A helix-borne tyrosine, flanked by three side chains of the starting nanobody, marks this site on a STAS domain-containing protein from Leptospira. All structures and binding effects here are computed predictions, with none measured in a laboratory.

Target: MVVSFDEVAFEELKSVLALVFYQFNLHVKINLSRVKILPLPVAMKLLSFGFDLRLKSRTLVIEGASVSFKKLIRFYRMDRAILIL

Starting nanobody: EVQLLESGGGLVQPGGSLRLSCAASGRISSRYPRGWFRQAPGKGREFVATINPGDGAGYYGDSVKGRFTISRDNSKNTAYLQMNSLRAEDTAVYYCAALRITPVTGDVSPFRLYWGQGTQVTVSS

Predicted starting complex, target first:
Amino acid sequence: MVVSFDEVAFEELKSVLALVFYQFNLHVKINLSRVKILPLPVAMKLLSFGFDLRLKSRTLVIEGASVSFKKLIRFYRMDRAILIL
Amino acid sequence: EVQLLESGGGLVQPGGSLRLSCAASGRISSRYPRGWFRQAPGKGREFVATINPGDGAGYYGDSVKGRFTISRDNSKNTAYLQMNSLRAEDTAVYYCAALRITPVTGDVSPFRLYWGQGTQVTVSS
Repeated sequence: MVVSFDEVAFEELKSVLALVFYQFNLHVKINLSRVKILPLPVAMKLLSFGFDLRLKSRTLVIEGASVSFKKLIRFYRMDRAILIL
Repeated sequence: EVQLLESGGGLVQPGGSLRLSCAASGRISSRYPRGWFRQAPGKGREFVATINPGDGAGYYGDSVKGRFTISRDNSKNTAYLQMNSLRAEDTAVYYCAALRITPVTGDVSPFRLYWGQGTQVTVSS
């Protein structure tokens, strides 16, 4: 049985982010070093989540971001909301 | 390996109540965020509730606020979902989830999410 890669990965990501968002005393660190491909819809969800965290005075920290993902963050002017390590 | 086990589902009339339980094995730390999700036939998985492991506060999806209460007993490594004032639209398979938070010094996937097998809740007259 083959499940759509984007659909499965996106649903799990949304569930993870829903659980962590309500941990309002915690900054959020995500390590992408083992992620081979980061689909655009997933990347956009991470940007949106970083913005939502900033509204709560929390920081999204990304470790192992690809060059393309770093460019995307800068293109959308999210480099103050998301800390790249 | 089975690390989360839901129980307490069943058939109930509208306006009724059910209490779901989610027992975790000792390999699932009580410090991991716990939550409940549900999936009705033909729909995506919907967030229901989560509990903050630090202060024990519960947080809820809009469709269940005021009717559902999440709680836990750390001595039993068990989370609970008290469901009151049940409606037909609450009919779904309910899944317990636990999130392994990645250590700052470690290299682990951000998608480490443990799921239970699910328990059916059916609200019908």

Numbering runs sequentially along each chain rather than by an antibody scheme. That tyrosine, target Y22, meets binder F47, T50 and Y59, while binder F37, L99, L113 and W115 cover the helix from S15 to V20. Mutations are always in the binder, and each design is compared with the parent sequence, the best so far.

## Design 1

Q: Binder Y59 rests against target Y22, L99 against V16, L19 and V20, and F111 grazes V16. Which way does Y59E/L99F/F111V shift predicted affinity?

A: Downward. The nanobody repositions: E59 keeps Y22, F99 trades V16 for F24, and V111 reaches V3, F5 and V16, with a backbone hydrogen bond to S4. These contacts do not single out a cause.

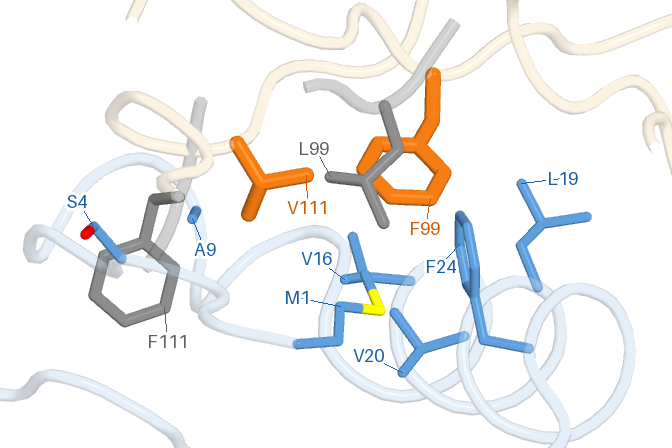
F111V and L99F near target S4, V16, L19 and F24, with old side chains gray, new ones orange and target residues blue. These views use one predicted model apiece and draw its polar contacts as dashes; the text goes by what most predictions agree on, which may be fewer bonds.

## Design 2

Q: Binder Y59 touches target Y22, and D107 has no lasting contact. Would Y59E/D107P leave binding unaffected?

A: No, predicted binding drops. E59 stays at Y22 and P107 finds no partner, but the pose moves, drawing CDR3 toward target M1, V3 and F5 and binder L113 off V16. Glutamate may be a poor substitute for a ring beside Y22, though it is never tested alone.

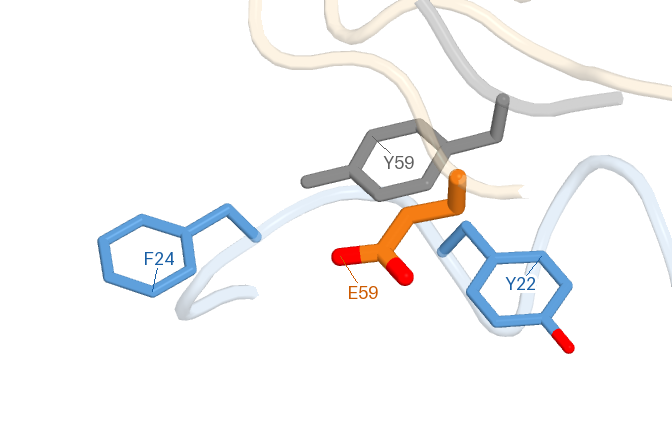
Y59E beside target Y22 and F24.

## Design 3

Q: Binder N52 skims target Y22, Q23 and F24, F111 skims V16, and L113 leans on V16. Is N52Y/F111P/L113I likely to gain or lose affinity?

A: Likely to lose. In a shifted pose, Y52 meets F24 and hydrogen-bonds to the Q23 backbone, P111 touches V3, F5, A9 and V16, and I113 adds S15. Extra contacts evidently need not mean a better fit.

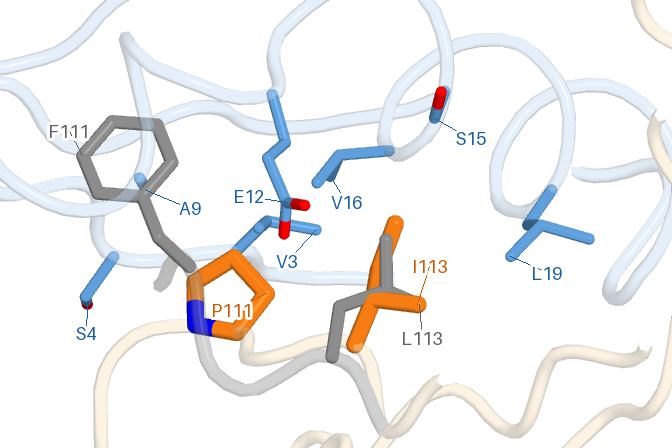
L113I and F111P near target V3, A9, S15 and V16, with the old binder overlaid on the new pose.

## Design 4

Q: Binder T50, in CDR2, sits against target Y22. Does T50I help or hurt?

A: It hurts predicted binding greatly, and no reliable complex emerges. Isoleucine is larger and lacks the hydroxyl, suggesting that this spot needs threonine's particular size or polarity.

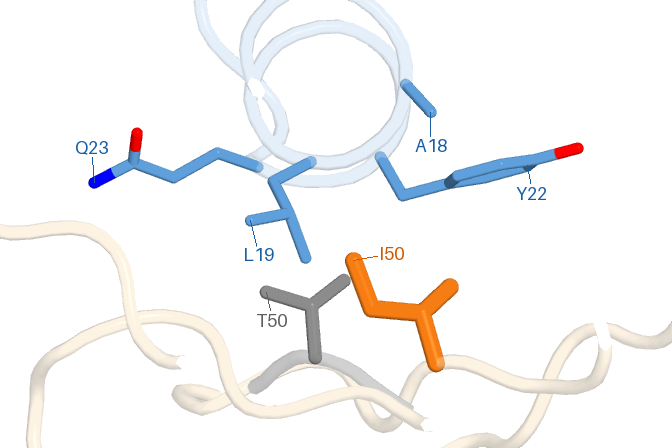
T50I near target L19, Y22 and Q23.

## Design 5

Q: Binder T50 and Y59 both flank target Y22. Is T50S/Y59L affinity-enhancing, affinity-reducing or affinity-neutral?

A: Strongly affinity-reducing in the model, which cannot place the nanobody with confidence. Serine keeps the hydroxyl but loses a methyl, and leucine removes a ring. Either could loosen the fit around Y22.

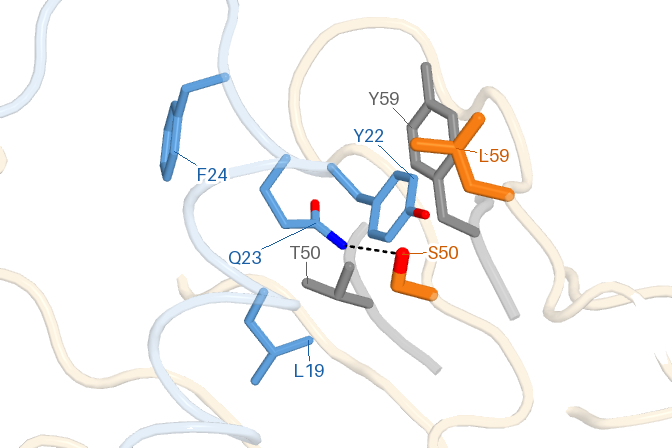
T50S and Y59L around target Y22, Q23 and F24.

## Design 6

Q: Binder Y59 lies against target Y22. In which direction does Y59F move affinity?

A: Neither; affinity is likely about the same. F59 keeps the Y22 contact, so the hydroxyl appears dispensable. The parent sequence stays.

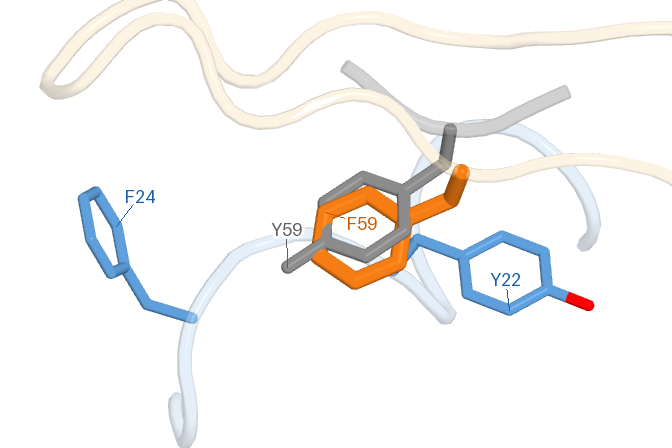
Y59F beside target Y22 and F24.

## Design 7

Q: Binder P53 brushes target Q23, and V108 brushes N31. Would P53Y/V108L leave binding as it is?

A: No, binding is predicted to rise, and both mutations enter the parent sequence. The backbones of binder Y53 and I51 hydrogen-bond to Q23. L108 nestles against V16, V28 and I30 and pairs backbones with K29. Removing proline frees a backbone NH, and leucine's longer reach suits the nonpolar patch between helix and strand, so either may contribute.

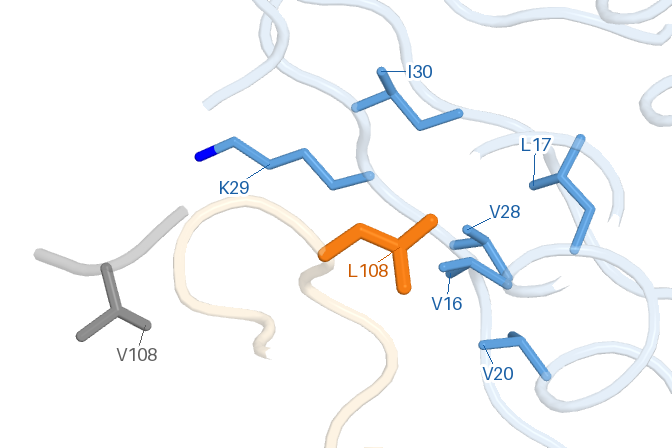
V108L near target V16, V28, K29 and I30, with the old binder overlaid on the new pose.

## Design 8

Q: Binder Y59 touches target Y22, P103 has no regular partner, and S109 lightly meets M1, K29 and N31. Should Y59F/P103A/S109F gain or lose affinity?

A: Likely neither. F59 retains Y22, A103 stays free, F109 reaches V3 and binder F111 picks up L13. The added nonpolar contact brings no evident benefit, and nothing is kept.

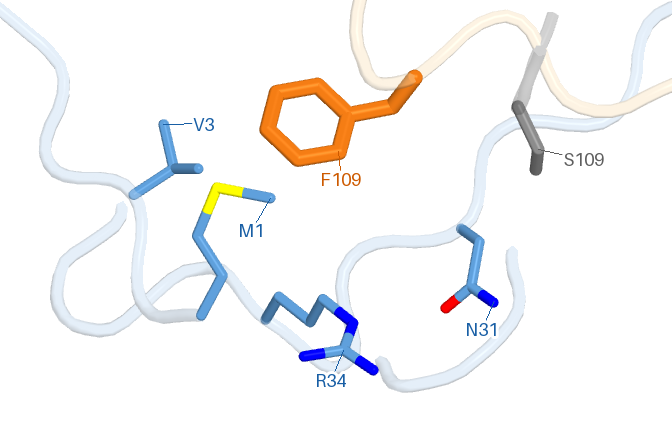
S109F near target M1, V3, N31 and R34.

## Design 9

Q: Binder F111 now rests on target V16. Does F111Y help or hurt?

A: It helps predicted binding and joins the parent sequence. Y111 keeps V16 while lying against E12 and hydrogen-bonding to it. The added hydroxyl probably lets one side chain serve both a nonpolar and an acidic neighbour.

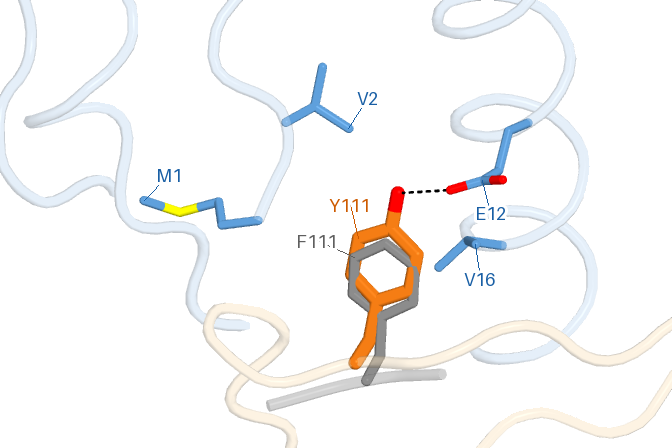
F111Y beside target E12 and V16.

## Design 10

Q: Binder T50 touches target Y22, N52 hydrogen-bonds to that residue's backbone, and Y111 engages E12 and V16. Does T50Y/N52Y/Y111H enhance, reduce or preserve affinity?

A: It sharply reduces predicted affinity, leaving no trustworthy pose. Two new rings may crowd Y22, in keeping with the earlier results at position 50, but histidine may also be a poor stand-in for Y111.

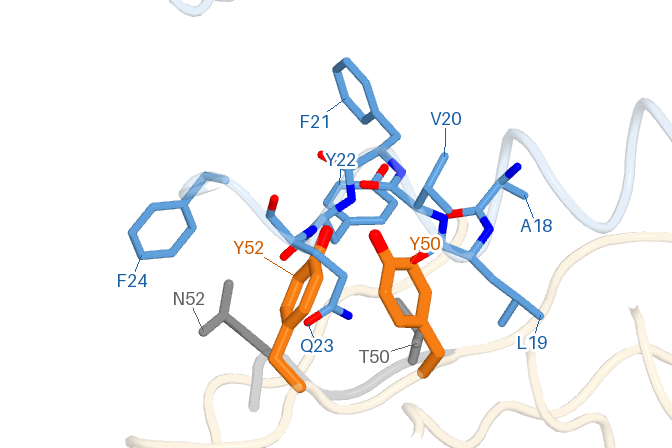
T50Y and N52Y near target L19, Y22 and Q23, overlaid on the parent's pose.

## Design 11

Q: Binder D55 has no persistent contact, G106 pairs backbones with target K29, and S109 hydrogen-bonds to the N31 backbone. Which way does D55S/G106D/S109R push affinity?

A: Downward, by prediction. S55 and D106 have no stable partners, and R109 only grazes S4. The pose shifts, with new CDR2 hydrogen bonds to Q23, but binder L108 leaves V16 and V28. Losing both hydrogen bonds to the target strand plausibly outweighs the gains.

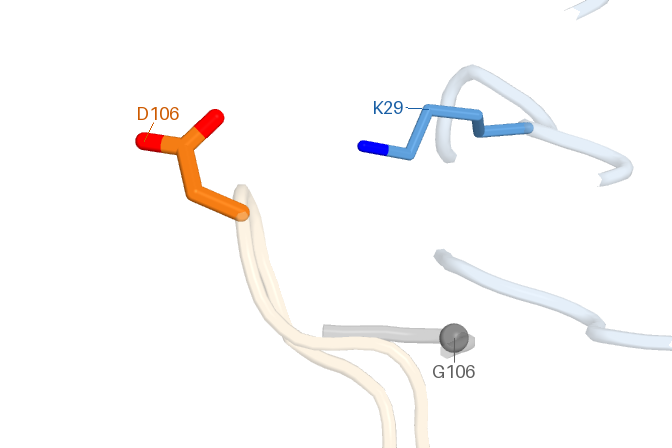
G106D near target K29, with the old binder overlaid on the new pose.

## Design 12

Q: Binder I101 skims target V20 and L26, while Y111 touches V16 and hydrogen-bonds to E12. Would binding be unaffected by I101L/Y111F?

A: No, modelled binding falls. L101 only skims V20, and F111 keeps V16 but loses E12. Binder W115 gains a hydrogen bond to E12, while S109 loses its bond to N31. The result mirrors design 9, supporting a role for the hydroxyl.

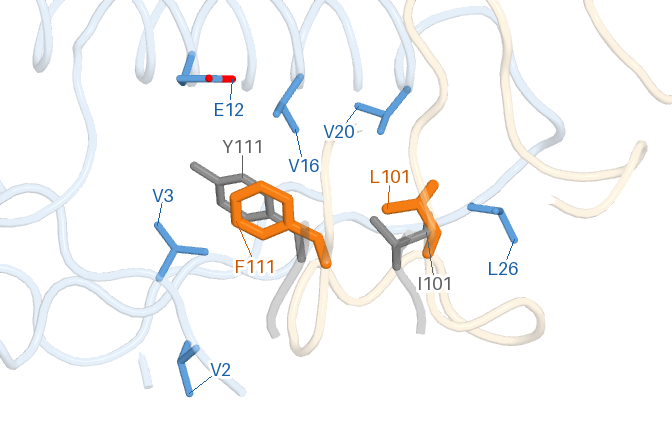
Y111F and I101L near target E12, V16, V20 and L26.

## Design 13

Q: Binder P33 touches target Q23, while G106 and S109 hydrogen-bond to the backbones of K29 and N31 respectively. Is P33V/G106F/S109D likely to gain or lose affinity?

A: Likely to gain, and all three mutations are carried forward. V33 adds L19, while D109 only brushes M1, N31 and R34. F106 covers V16 and V20 and pairs backbones with H27 and K29, as binder L108 gives up V16 and V28.

Binder V104 also pairs with H27, I101 reaches L26, and W115 hydrogen-bonds to E12. Longer strand pairing and a ring on the nonpolar helix face could explain the gain, though no mutation is isolated.

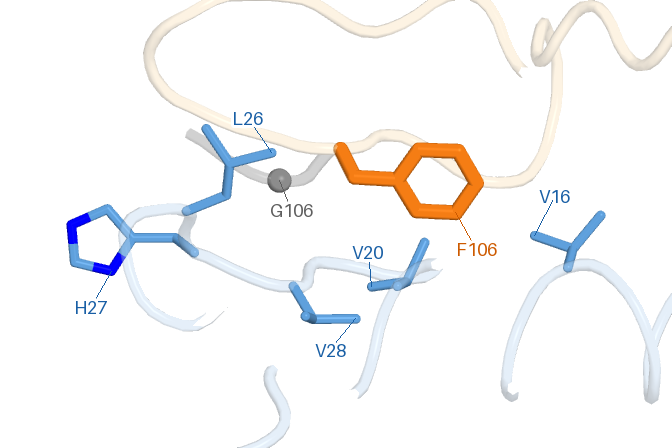
G106F among target V16, V20, H27 and V28.

## Design 14

Q: Binder V33 meets target L19 and Q23, and D109 lies loosely by M1, N31 and R34. Does V33Y/D109L help or hurt?

A: It hurts in the prediction. Y33 exchanges L19 for L26, and L109 finds no steady partner. Binder I101 loses L26, and V104 and F106 lose their bonds to H27. The bulky tyrosine may push CDR3 off the strand, or leucine may suit its polar surroundings poorly.

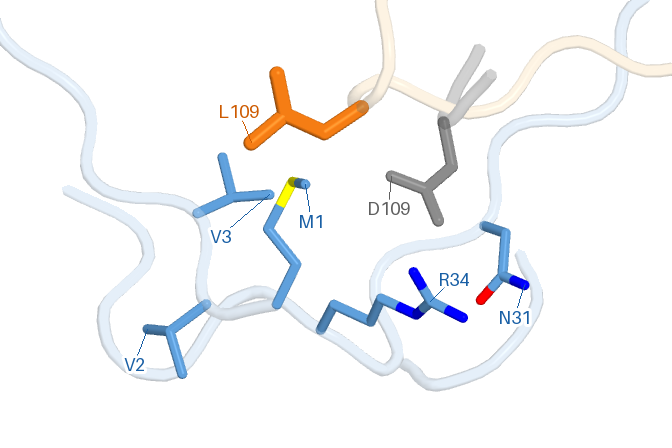
D109L near target M1, N31 and R34.

## Design 15

Q: Binder L99 lies against target V16 and L19, and L113 against V16. Is L99Y/L113Y enhancing, reducing or neutral for affinity?

A: Predicted to be reducing. Y99 swaps L19 for V20, and Y113 adds E12. Binder V33 also loses L19, and F106 its bond to H27. As with F99 in design 1, rings may fit this helix face less well than leucine.

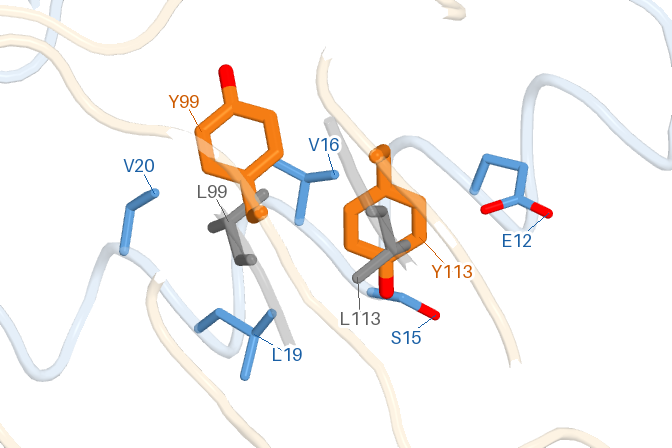
L113Y and L99Y along target E12, V16, L19 and V20.

## Design 16

Q: Binder T105 grazes target H27, and D107 grazes K29 and N31. Which way does T105V/D107N shift affinity?

A: Neither way; it likely holds, and the parent sequence stays. V105 settles against K29, which N107 only brushes. The charge at 107 seems to matter little.

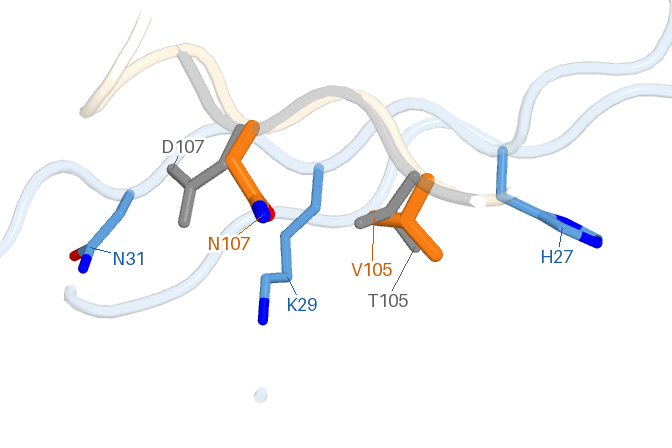
T105V and D107N near target H27, K29 and N31.

## Design 17

Q: Binder I101 touches target L26, and T105 is just within reach of H27. Would I101V/T105V leave binding unaffected?

A: Yes, predicted binding is essentially unaffected, and neither mutation is kept. V101 retains L26, while V105 meets V20 and V28. Both positions seem to accept a small branched side chain.

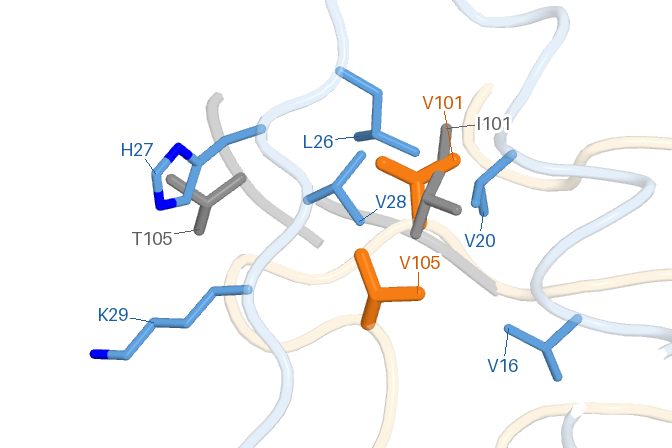
T105V and I101V near target V20, L26 and V28, with the old binder overlaid on the new pose.

## Design 18

Q: Binder V104 pairs backbones with target H27. Should V104G gain or lose affinity?

A: Likely neither, so the parent sequence stands. G104 loses the hydrogen bond and only skims L26 and H27. The pairing through binder F106 and L108 may be enough.

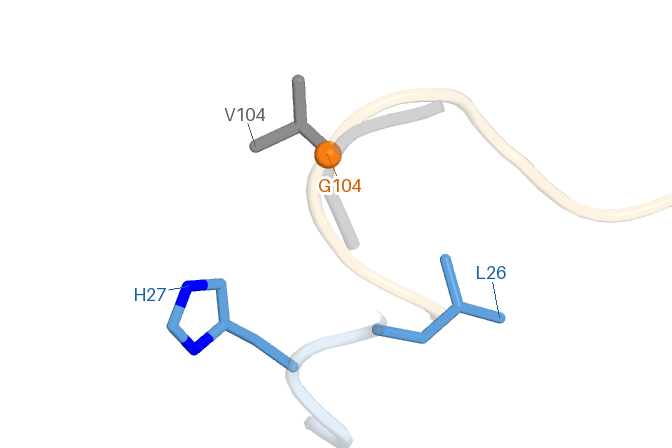
V104G beside target L26 and H27.

## What the predictions favor

The best is design 13, which carries P33V/P53Y/G106F/V108L/S109D/F111Y. It has a confidently modelled interface and is predicted to bind far better than the start.

Final sequence: EVQLLESGGGLVQPGGSLRLSCAASGRISSRYVRGWFRQAPGKGREFVATINYGDGAGYYGDSVKGRFTISRDNSKNTAYLQMNSLRAEDTAVYYCAALRITPVTFDLDPYRLYWGQGTQVTVSS

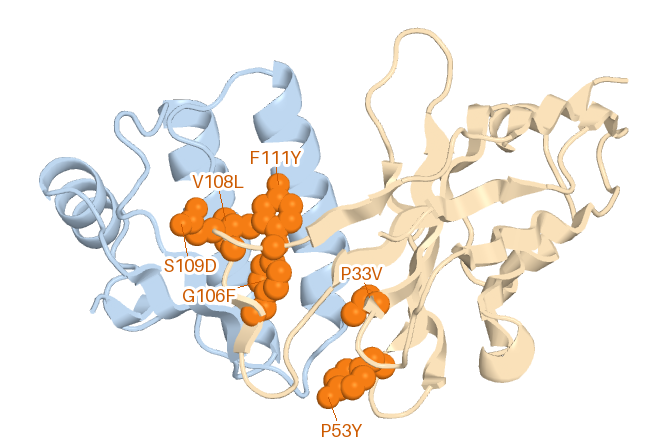
The final complex, with the target pale blue, the binder pale orange and side chains that differ from the start as orange spheres.

Around target Y22 and Q23, the predictions favor binder F47, threonine at 50, a tyrosine or phenylalanine at 59, and CDR2 hydrogen bonds from I51, N52 and Y53. The target's helix face, from L13 to V20, takes nonpolar side chains: binder V33, F37 and F106, with leucines at 99, 108 and 113.

The target strand offers backbone pairing at H27 and K29, supplied chiefly by binder F106 and L108. Near target E12 they favor binder W115 and a tyrosine at 111, although the final model shows Y111 touching only V16. Binder positions 101, 104, 105 and 107 tolerate some modest changes.

Above all, the predictions argue against replacing T50. More tentatively, since these were tested only in combination, they disfavor glutamate or leucine at 59, rings at 33, 52, 99 and 113, and changes that pull CDR3 away from the target strand.